The target was a putative host cell surface-exposed lipoprotein from Oceanobacillus with an Ltp-like HTH region, shown here as what may be a single domain: MSVSQENAIRQAESYLDFSAFSKSGLIEQLEYEGFSKEDATFAVENIEVDWRAQAVLHAESYLDFSGFSRSGLIDQLLYEGHSEADANYAAEQVGL

The starting binder was a 112-residue nanobody (VHH): EVQLVESGGGLVQAGGSLRLSCVASGILIRFFRMAWYRQPPGNERDWVATIFYRLTKYADSVKGRFTVSRDNAKNTLYLQMNSLEPEDTATYYCWDDFGDIWGQGTLVTVSS

Predicted starting complex, target first:
Amino acid sequence: MSVSQENAIRQAESYLDFSAFSKSGLIEQLEYEGFSKEDATFAVENIEVDWRAQAVLHAESYLDFSGFSRSGLIDQLLYEGHSEADANYAAEQVGL
Amino acid sequence: EVQLVESGGGLVQAGGSLRLSCVASGILIRFFRMAWYRQPPGNERDWVATIFYRLTKYADSVKGRFTVSRDNAKNTLYLQMNSLEPEDTATYYCWDDFGDIWGQGTLVTVSS
């Protein structure tokens, strides 16, 4: 594992400690910070993350901020890069 | 490294309008909670508005007059200020929740 790959993992973990992300959203954020697509993808695939659970955490953060309809929440989670299956699952888990 | 740079402040007459900008680097603002705060001369920093994705909240003192928004393609946060009053005079700061990072501030002076 290169220093660049180790740094990408450390940074990915830092983002996840602060907020929920979709897999693709976390890759995008790492790339914006300056990591290569290859290193960002490596990091996100080498951390053991339950992406479905991330969708639930994401949904919970939205509801803590404001109310949503089921369709509005699902649309927002899809916008963030979560799969349709995970967005629907998250909406169900938060009671919508 | 996260950096926030505010601009658009200036002198404006009461009843006027002004648009502030905050250009971000180091983070994609669409993923993070962002806010505007203001510090009136000689006073504490006060919360003005928060944006979280497409959701917004405002301090009661600015509701209906101020609008927070962002352009994700330009990675820029905006504060549209209408119907300005002298009590809106302050240095306005952009804030990023992830890094707890503040910009340098931009001064808004509203004359009566």
């Amino acid at each position: 594992m290169s220093v660049s790959q180790e740094n990408a993992i450390r940074q990915a973990e830092s983002y996840l400690d602060f907020s929920a992300f979709s897999k693709s959203g976390l890759i995008e954020q790492l790339e914006y910070e300056g990591f290569s697509k290859e290193d960002a993808t490596f990091a996100v695939e080498n951390i053991e993350v339950d992406w479905r659970a991330q969708a639930v955490l994401h949904a919970e953060s939205y509801l803590d901020f404001s109310g949503f309809s089921r369709s509005g929440l699902i649309d927002q989670l899809l916008y963030e890069g979560h799969s349709e299956a995970d967005a629907n699952y998250a909406a169900e888990q938060v009671g919508l | 490294e996260v950096q926030l740079v505010e601009s658009g402040g200036g002198l404006v007459q009461a009843g006027g309008s002004l648009r502030l900008s905050c250009v971000a680097s180091g983070i994609l603002i669409r993923f993070f909670r962002m806010a505007w705060y203001r510090q009136p001369p000689g006073n504490e920093r006060d919360w003005v508005a928060t944006i979280f994705y497409r959701l917004t909240k405002y301090a009661d003192s600015v509701k209906g007059r101020f609008t927070v928004s962002r352009d994700n393609a330009k990675n820029t946060l905006y504060l549209q200020m209408n119907s300005l009053e002298p009590e809106d005079t302050a240095t306005y700061y952009c804030w990023d929740d992830f890094g707890d990072i503040w910009g340098q501030g931009t001064l808004v002076t509203v004359s009566s």

The site was mostly helical and rich in aromatic side chains. The binder's CDR1 lay against target Phe21, Glu28, Gln29 and Tyr32, and its CDR3 against target Tyr15 and Phe18. CDR2 covered a patch running from target Tyr62, Phe65 and Phe68 to the polar Gln76 and Glu80. Residues are numbered sequentially along each chain, without an antibody numbering scheme.

All structures and binding outcomes here were computed, and none was measured. Each design mutated the incumbent, the best binder up to that point, and was compared with it.

For the G26N+L28A design, predicted binding strength held steady. Both CDR1 positions still hydrogen-bonded to target Gln29 through the backbone, which needs no particular side chain. Alanine gave up leucine's packing on target Glu28 but still touched target Tyr32. The starting binder remained the incumbent.

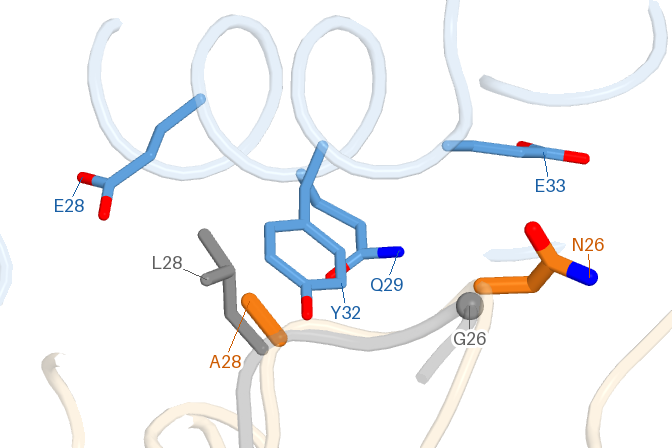
G26N+L28A near target Glu28, Gln29 and Tyr32, with old side chains in gray, new ones in orange and target residues in blue. The close-ups each come from a single predicted structure, whose polar contacts are dashed; only those that persist from model to model count as bonds in the text.

Y53M+T56E yielded a binder predicted to grip the target as firmly as the incumbent, and it was not kept. In CDR2, methionine preserved the tyrosine's packing on target Tyr62 and Glu80, though not on Gln76, suggesting that the ring was dispensable. Position 56 only grazed target Phe65 before and after.

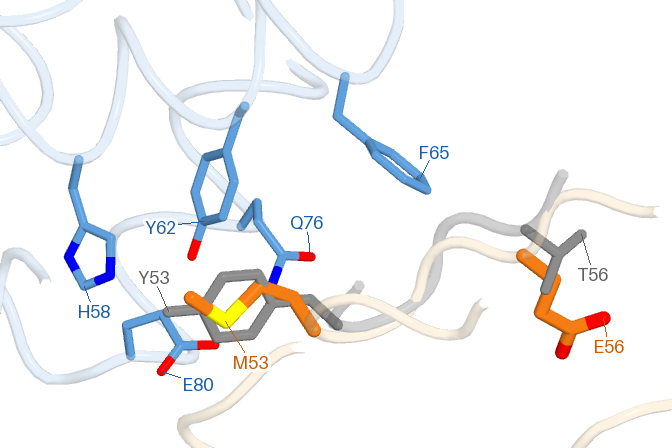
Y53M+T56E beside target Tyr62, Phe65, Gln76 and Glu80.

G26S+F98V left predicted binding where it was and was set aside. The backbone of binder Ser26 added a hydrogen bond to target Tyr15, while Val98 in CDR3 lost the phenylalanine's packing on that same residue and kept only target Phe18. A gain may have offset a loss.

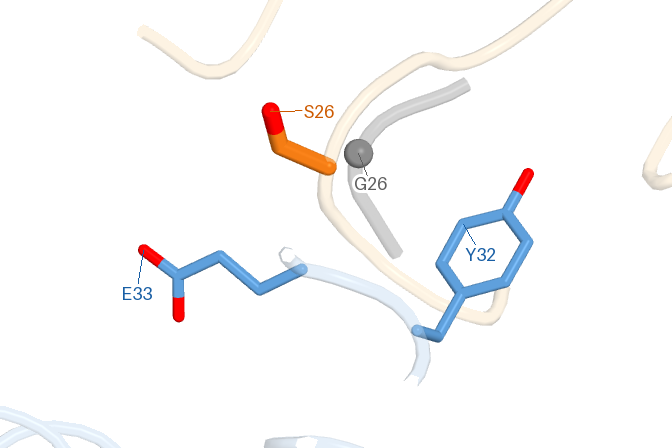
G26S with target Tyr32 and Glu33.

With I27L+L28Y in place, the binder was expected to bind about as well, so the incumbent stayed. Position 27 remained on the fringe of the interface. Binder Tyr28 packed on target Glu28 and Tyr32 as leucine had, and it hydrogen-bonded to the glutamate, but the backbone bond to target Gln29 was lost.

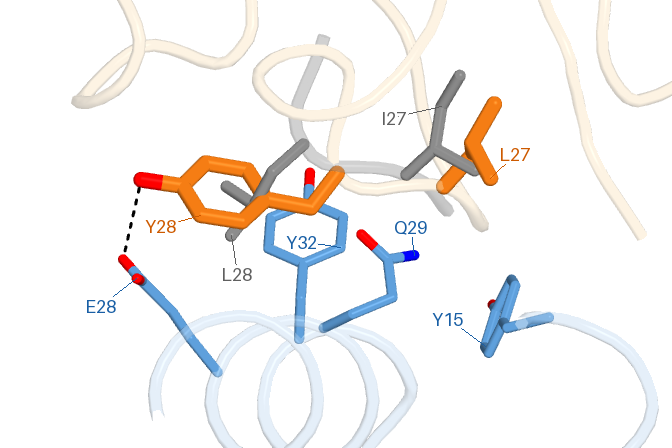
I27L+L28Y near target Tyr15, Glu28, Gln29 and Tyr32.

For R30K, the computed strength of binding was essentially unchanged, and arginine was retained. Lysine formed the same salt bridge from CDR1 to target Glu28, so either positive side chain appeared to serve.

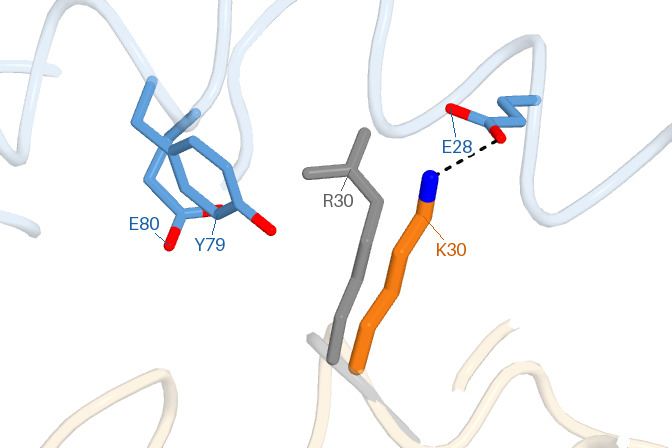
R30K with target Glu28, Tyr79 and Glu80.

I27R+L28Q gave a binder predicted to hold the target less firmly, and it was dropped. The complex could not be modelled with confidence, leaving no new contacts to inspect. Replacing adjacent hydrophobic residues with polar ones may have unsettled CDR1, where Leu28 had packed on target Glu28 and Tyr32.

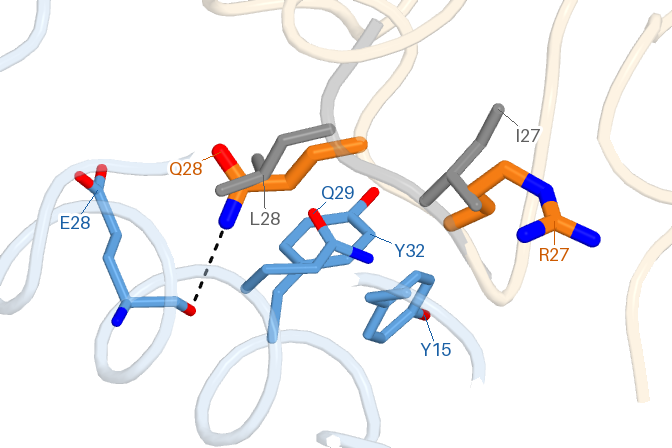
I27R+L28Q beside target Tyr15, Glu28, Gln29 and Tyr32.

F52L+D97P made little difference to predicted binding and was not adopted. In CDR2, Leu52 kept the contact with target Phe65 but lost target Tyr62. In CDR3, Pro97 rested on target Phe18 as aspartate had. Neither the ring at 52 nor the charge at 97 seemed essential.

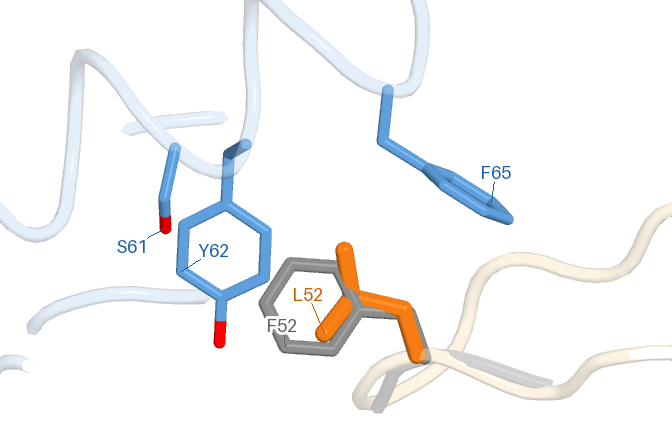
F52L with target Ser61, Tyr62 and Phe65.

Carrying L28I+F98L, the binder was expected to bind worse and was discarded. Both new residues kept their predecessors' target partners, although binder Tyr53 lost target Tyr62 and binder Asp97 lost target Phe18. A poorer fit of shape was possible, but the contacts did not show which mutation was responsible.

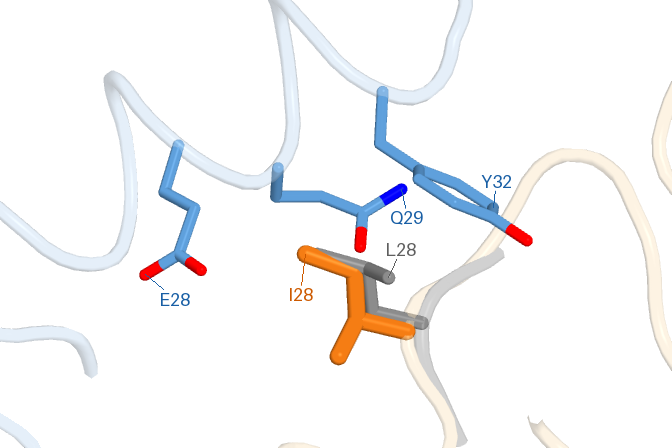
L28I against target Glu28, Gln29 and Tyr32.

For F31I+F98K, predicted binding strength fell, and no reliable bound structure emerged. Binder Phe31 had lain across target Phe21, Gly25, Glu28 and Gln29, and binder Phe98 against target Tyr15 and Phe18. Removing both rings while bringing a charge to an aromatic patch was plausibly too disruptive. The incumbent stood.

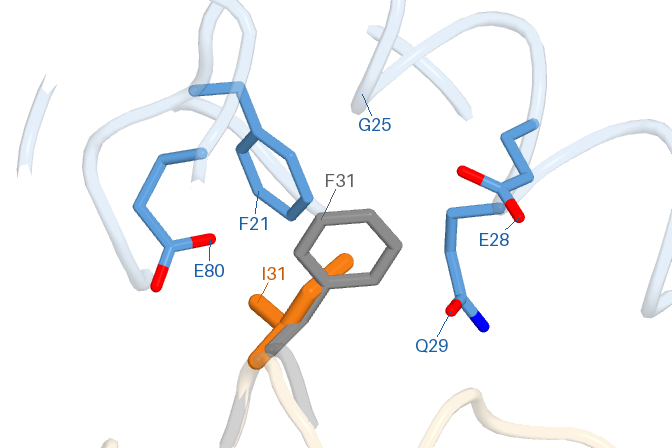
F31I near target Phe21, Gly25, Glu28 and Gln29.

G26S+L55I produced a binder predicted to grip more firmly, and it became the incumbent. Binder Ser26 kept the backbone bond to target Gln29, and Ile55 in CDR2 packed on target Phe65, Ser66 and Phe68 just as leucine had. Framework Asn75 gained packing on target Tyr32, but that had also happened in designs with no predicted gain. The contacts thus left the improvement unexplained, and neither mutation could claim it alone.

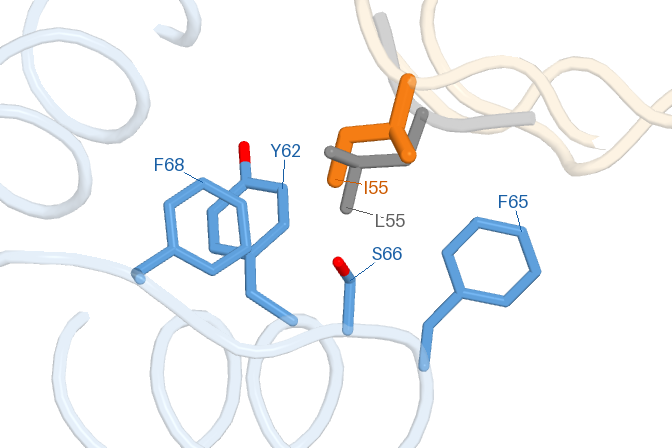
L55I among target Tyr62, Phe65, Ser66 and Phe68.

F98L on its own weakened predicted binding and was rejected. Leucine still touched target Phe18 but no longer target Tyr15. A flat ring probably suited this aromatic patch better, although valine had been tolerated here when it arrived together with G26S.

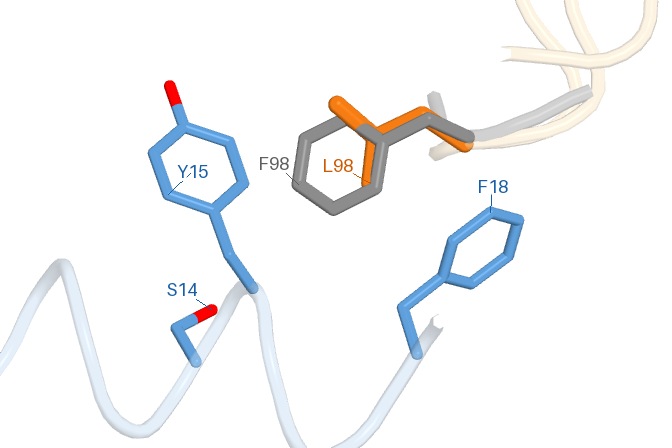
F98L with target Ser14, Tyr15 and Phe18.

With L28N, the binder was expected to bind less well, so leucine stayed. Asparagine traded packing on target Glu28 for a hydrogen bond to it, keeping the contacts with target Gln29 and Tyr32. Farther away, binder Tyr53 and Arg54 lost hydrogen bonds to target His58 and Gln76, respectively. A small polar amide may have been a poor substitute for nonpolar contact, or may have shifted the binder's seating.

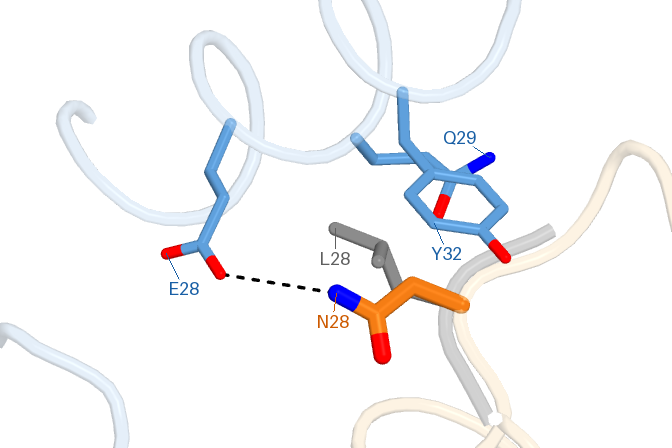
L28N beside target Glu28, Gln29 and Tyr32.

For Y53S, predicted binding strength grew, and this design took over as the incumbent. The binder's tyrosine had packed on target His58, Tyr62, Gln76 and Glu80 and hydrogen-bonded to the histidine. Serine gave up the histidine, stayed against target Tyr62 and hydrogen-bonded to target Gln76 and Glu80, while binder Ile55 now reached target Tyr62 too. A small hydroxyl apparently suited these polar partners better than the bulk of tyrosine or methionine.

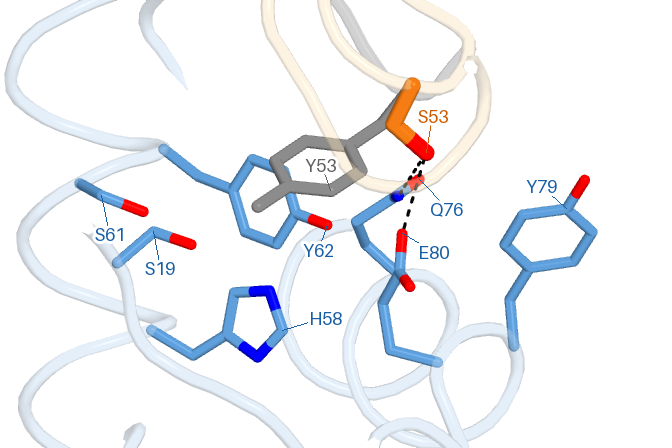
Y53S with target His58, Tyr62, Gln76 and Glu80.

L28H+F98V yielded a looser predicted grip than the incumbent's and was not kept. Binder His28 lost leucine's packing on target Glu28 and Gln29, and Val98 again missed target Tyr15. Binder Phe32 and Asp97 also came away from target Phe18. Thinner packing across CDR1 and CDR3 was a likely cause, though the mutations could not be separated.

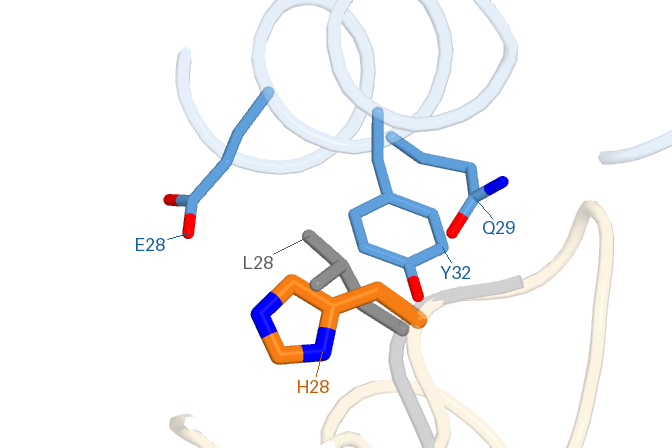
L28H near target Glu28, Gln29 and Tyr32.

S26V left predicted binding much as it was, and serine was retained. Valine preserved the backbone bond to target Gln29 and added packing on target Glu33, while framework Arg70 and Asn72 gained hydrogen bonds to target Tyr79. Extra contacts did not necessarily bring a better prediction.

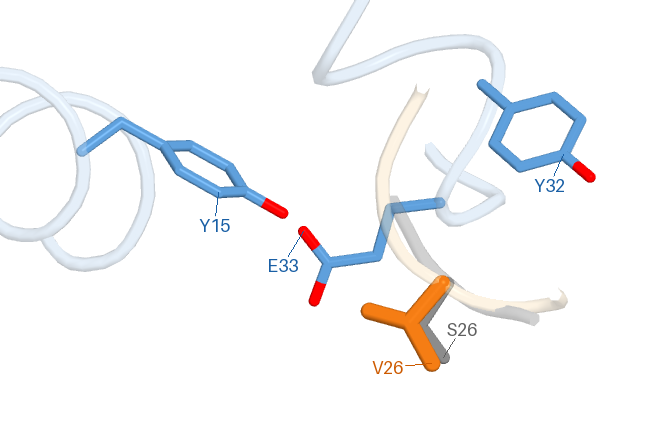
S26V with target Tyr15, Tyr32 and Glu33.

With F98Y in place, the binder was expected to bind about equally, and the incumbent was unchanged. The ring still packed on target Tyr15 and Phe18, and tyrosine added hydrogen bonds to target Gln11 and Ser14. Such bonds may merely have replaced those the same groups would make with water.

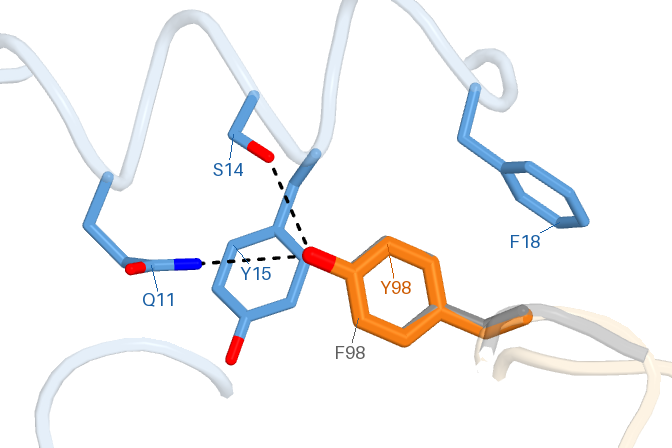
F98Y among target Gln11, Ser14, Tyr15 and Phe18.

For F31Y+F52V, computed binding strength rose, making this the new incumbent. Binder Tyr31 kept the ring on target Phe21, Gly25 and Glu28, lost Gln29 and added a hydrogen bond to the glutamate. Binder Arg30 left its salt bridge with that glutamate to pack on target Tyr79 and bond to its backbone. The smaller Val52 lost target Ser61 but held Tyr62 and Phe65. The rearranged polar contacts may have helped, but neither mutation was tested alone.

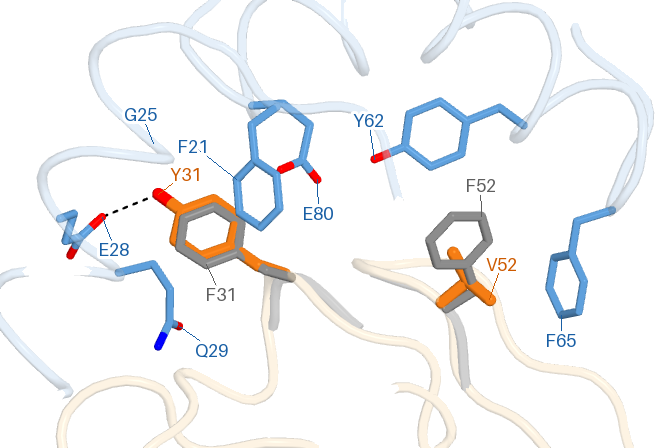
F31Y+F52V with target Phe21, Gly25, Glu28, Tyr62 and Phe65.

R54G+K57N gave a binder predicted to grip far less firmly, and it was rejected. In CDR2, Arg54 had formed a salt bridge with target Asp75, hydrogen-bonded to target Gln76 and packed on target Tyr79, whereas glycine only brushed the glutamine. Binder Asn57 still touched target Phe65 but lacked lysine's hydrogen bond to its backbone. Losing these long, positive side chains from an acidic target probably explained the large drop, though the share of each was unknown.

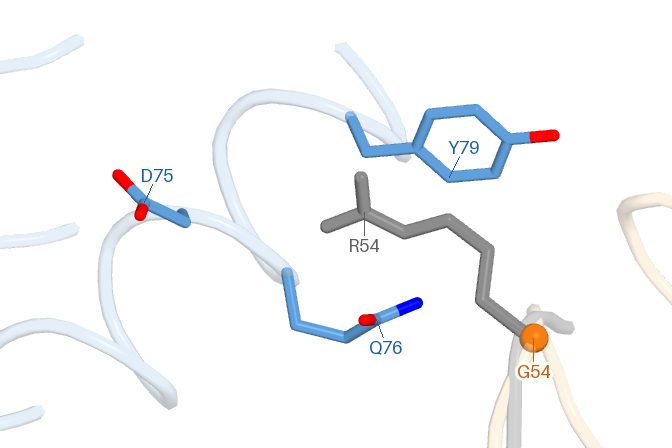
R54G beside target Asp75, Gln76 and Tyr79.

The best design overall carried G26S+F31Y+F52V+Y53S+L55I. It had a confidently modelled interface and was predicted to bind far better than the starting nanobody: EVQLVESGGGLVQAGGSLRLSCVASSILIRYFRMAWYRQPPGNERDWVATIVSRITKYADSVKGRFTVSRDNAKNTLYLQMNSLEPEDTATYYCWDDFGDIWGQGTLVTVSS

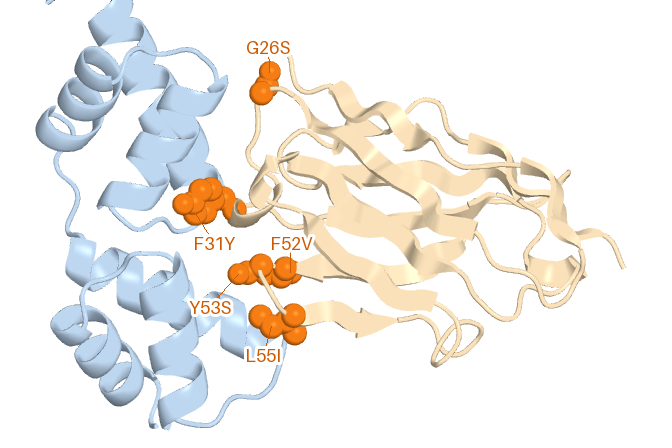
The whole final complex, with the target in pale blue, the binder in pale orange and side chains that differ from the start as orange spheres.

For this target, the predictions favored aromatic rings in CDR1 and CDR3. Binder Tyr31 covered target Phe21 and Gly25 while bonding to target Glu28, and binder Phe32, never varied, packed alongside. Position 98 did well with phenylalanine or tyrosine against target Tyr15 and Phe18. Leucine was a dependable choice at 28, against target Tyr32, although alanine and tyrosine were tolerated in paired mutations. Position 26 bonded through its backbone and accepted several side chains.

In CDR2, the predictions favored compact hydrophobic residues at 52 and 55 against target Tyr62 and Phe65, and a small hydroxyl at 53 for target Gln76 and Glu80. They also favored keeping Arg54 facing target Asp75 and Lys57 reaching the backbone of target Phe65. The changes to avoid were removing both of those positive residues, placing asparagine at 28 or leucine at 98, making 27 and 28 polar together, and stripping the rings from 31 and 98 at once.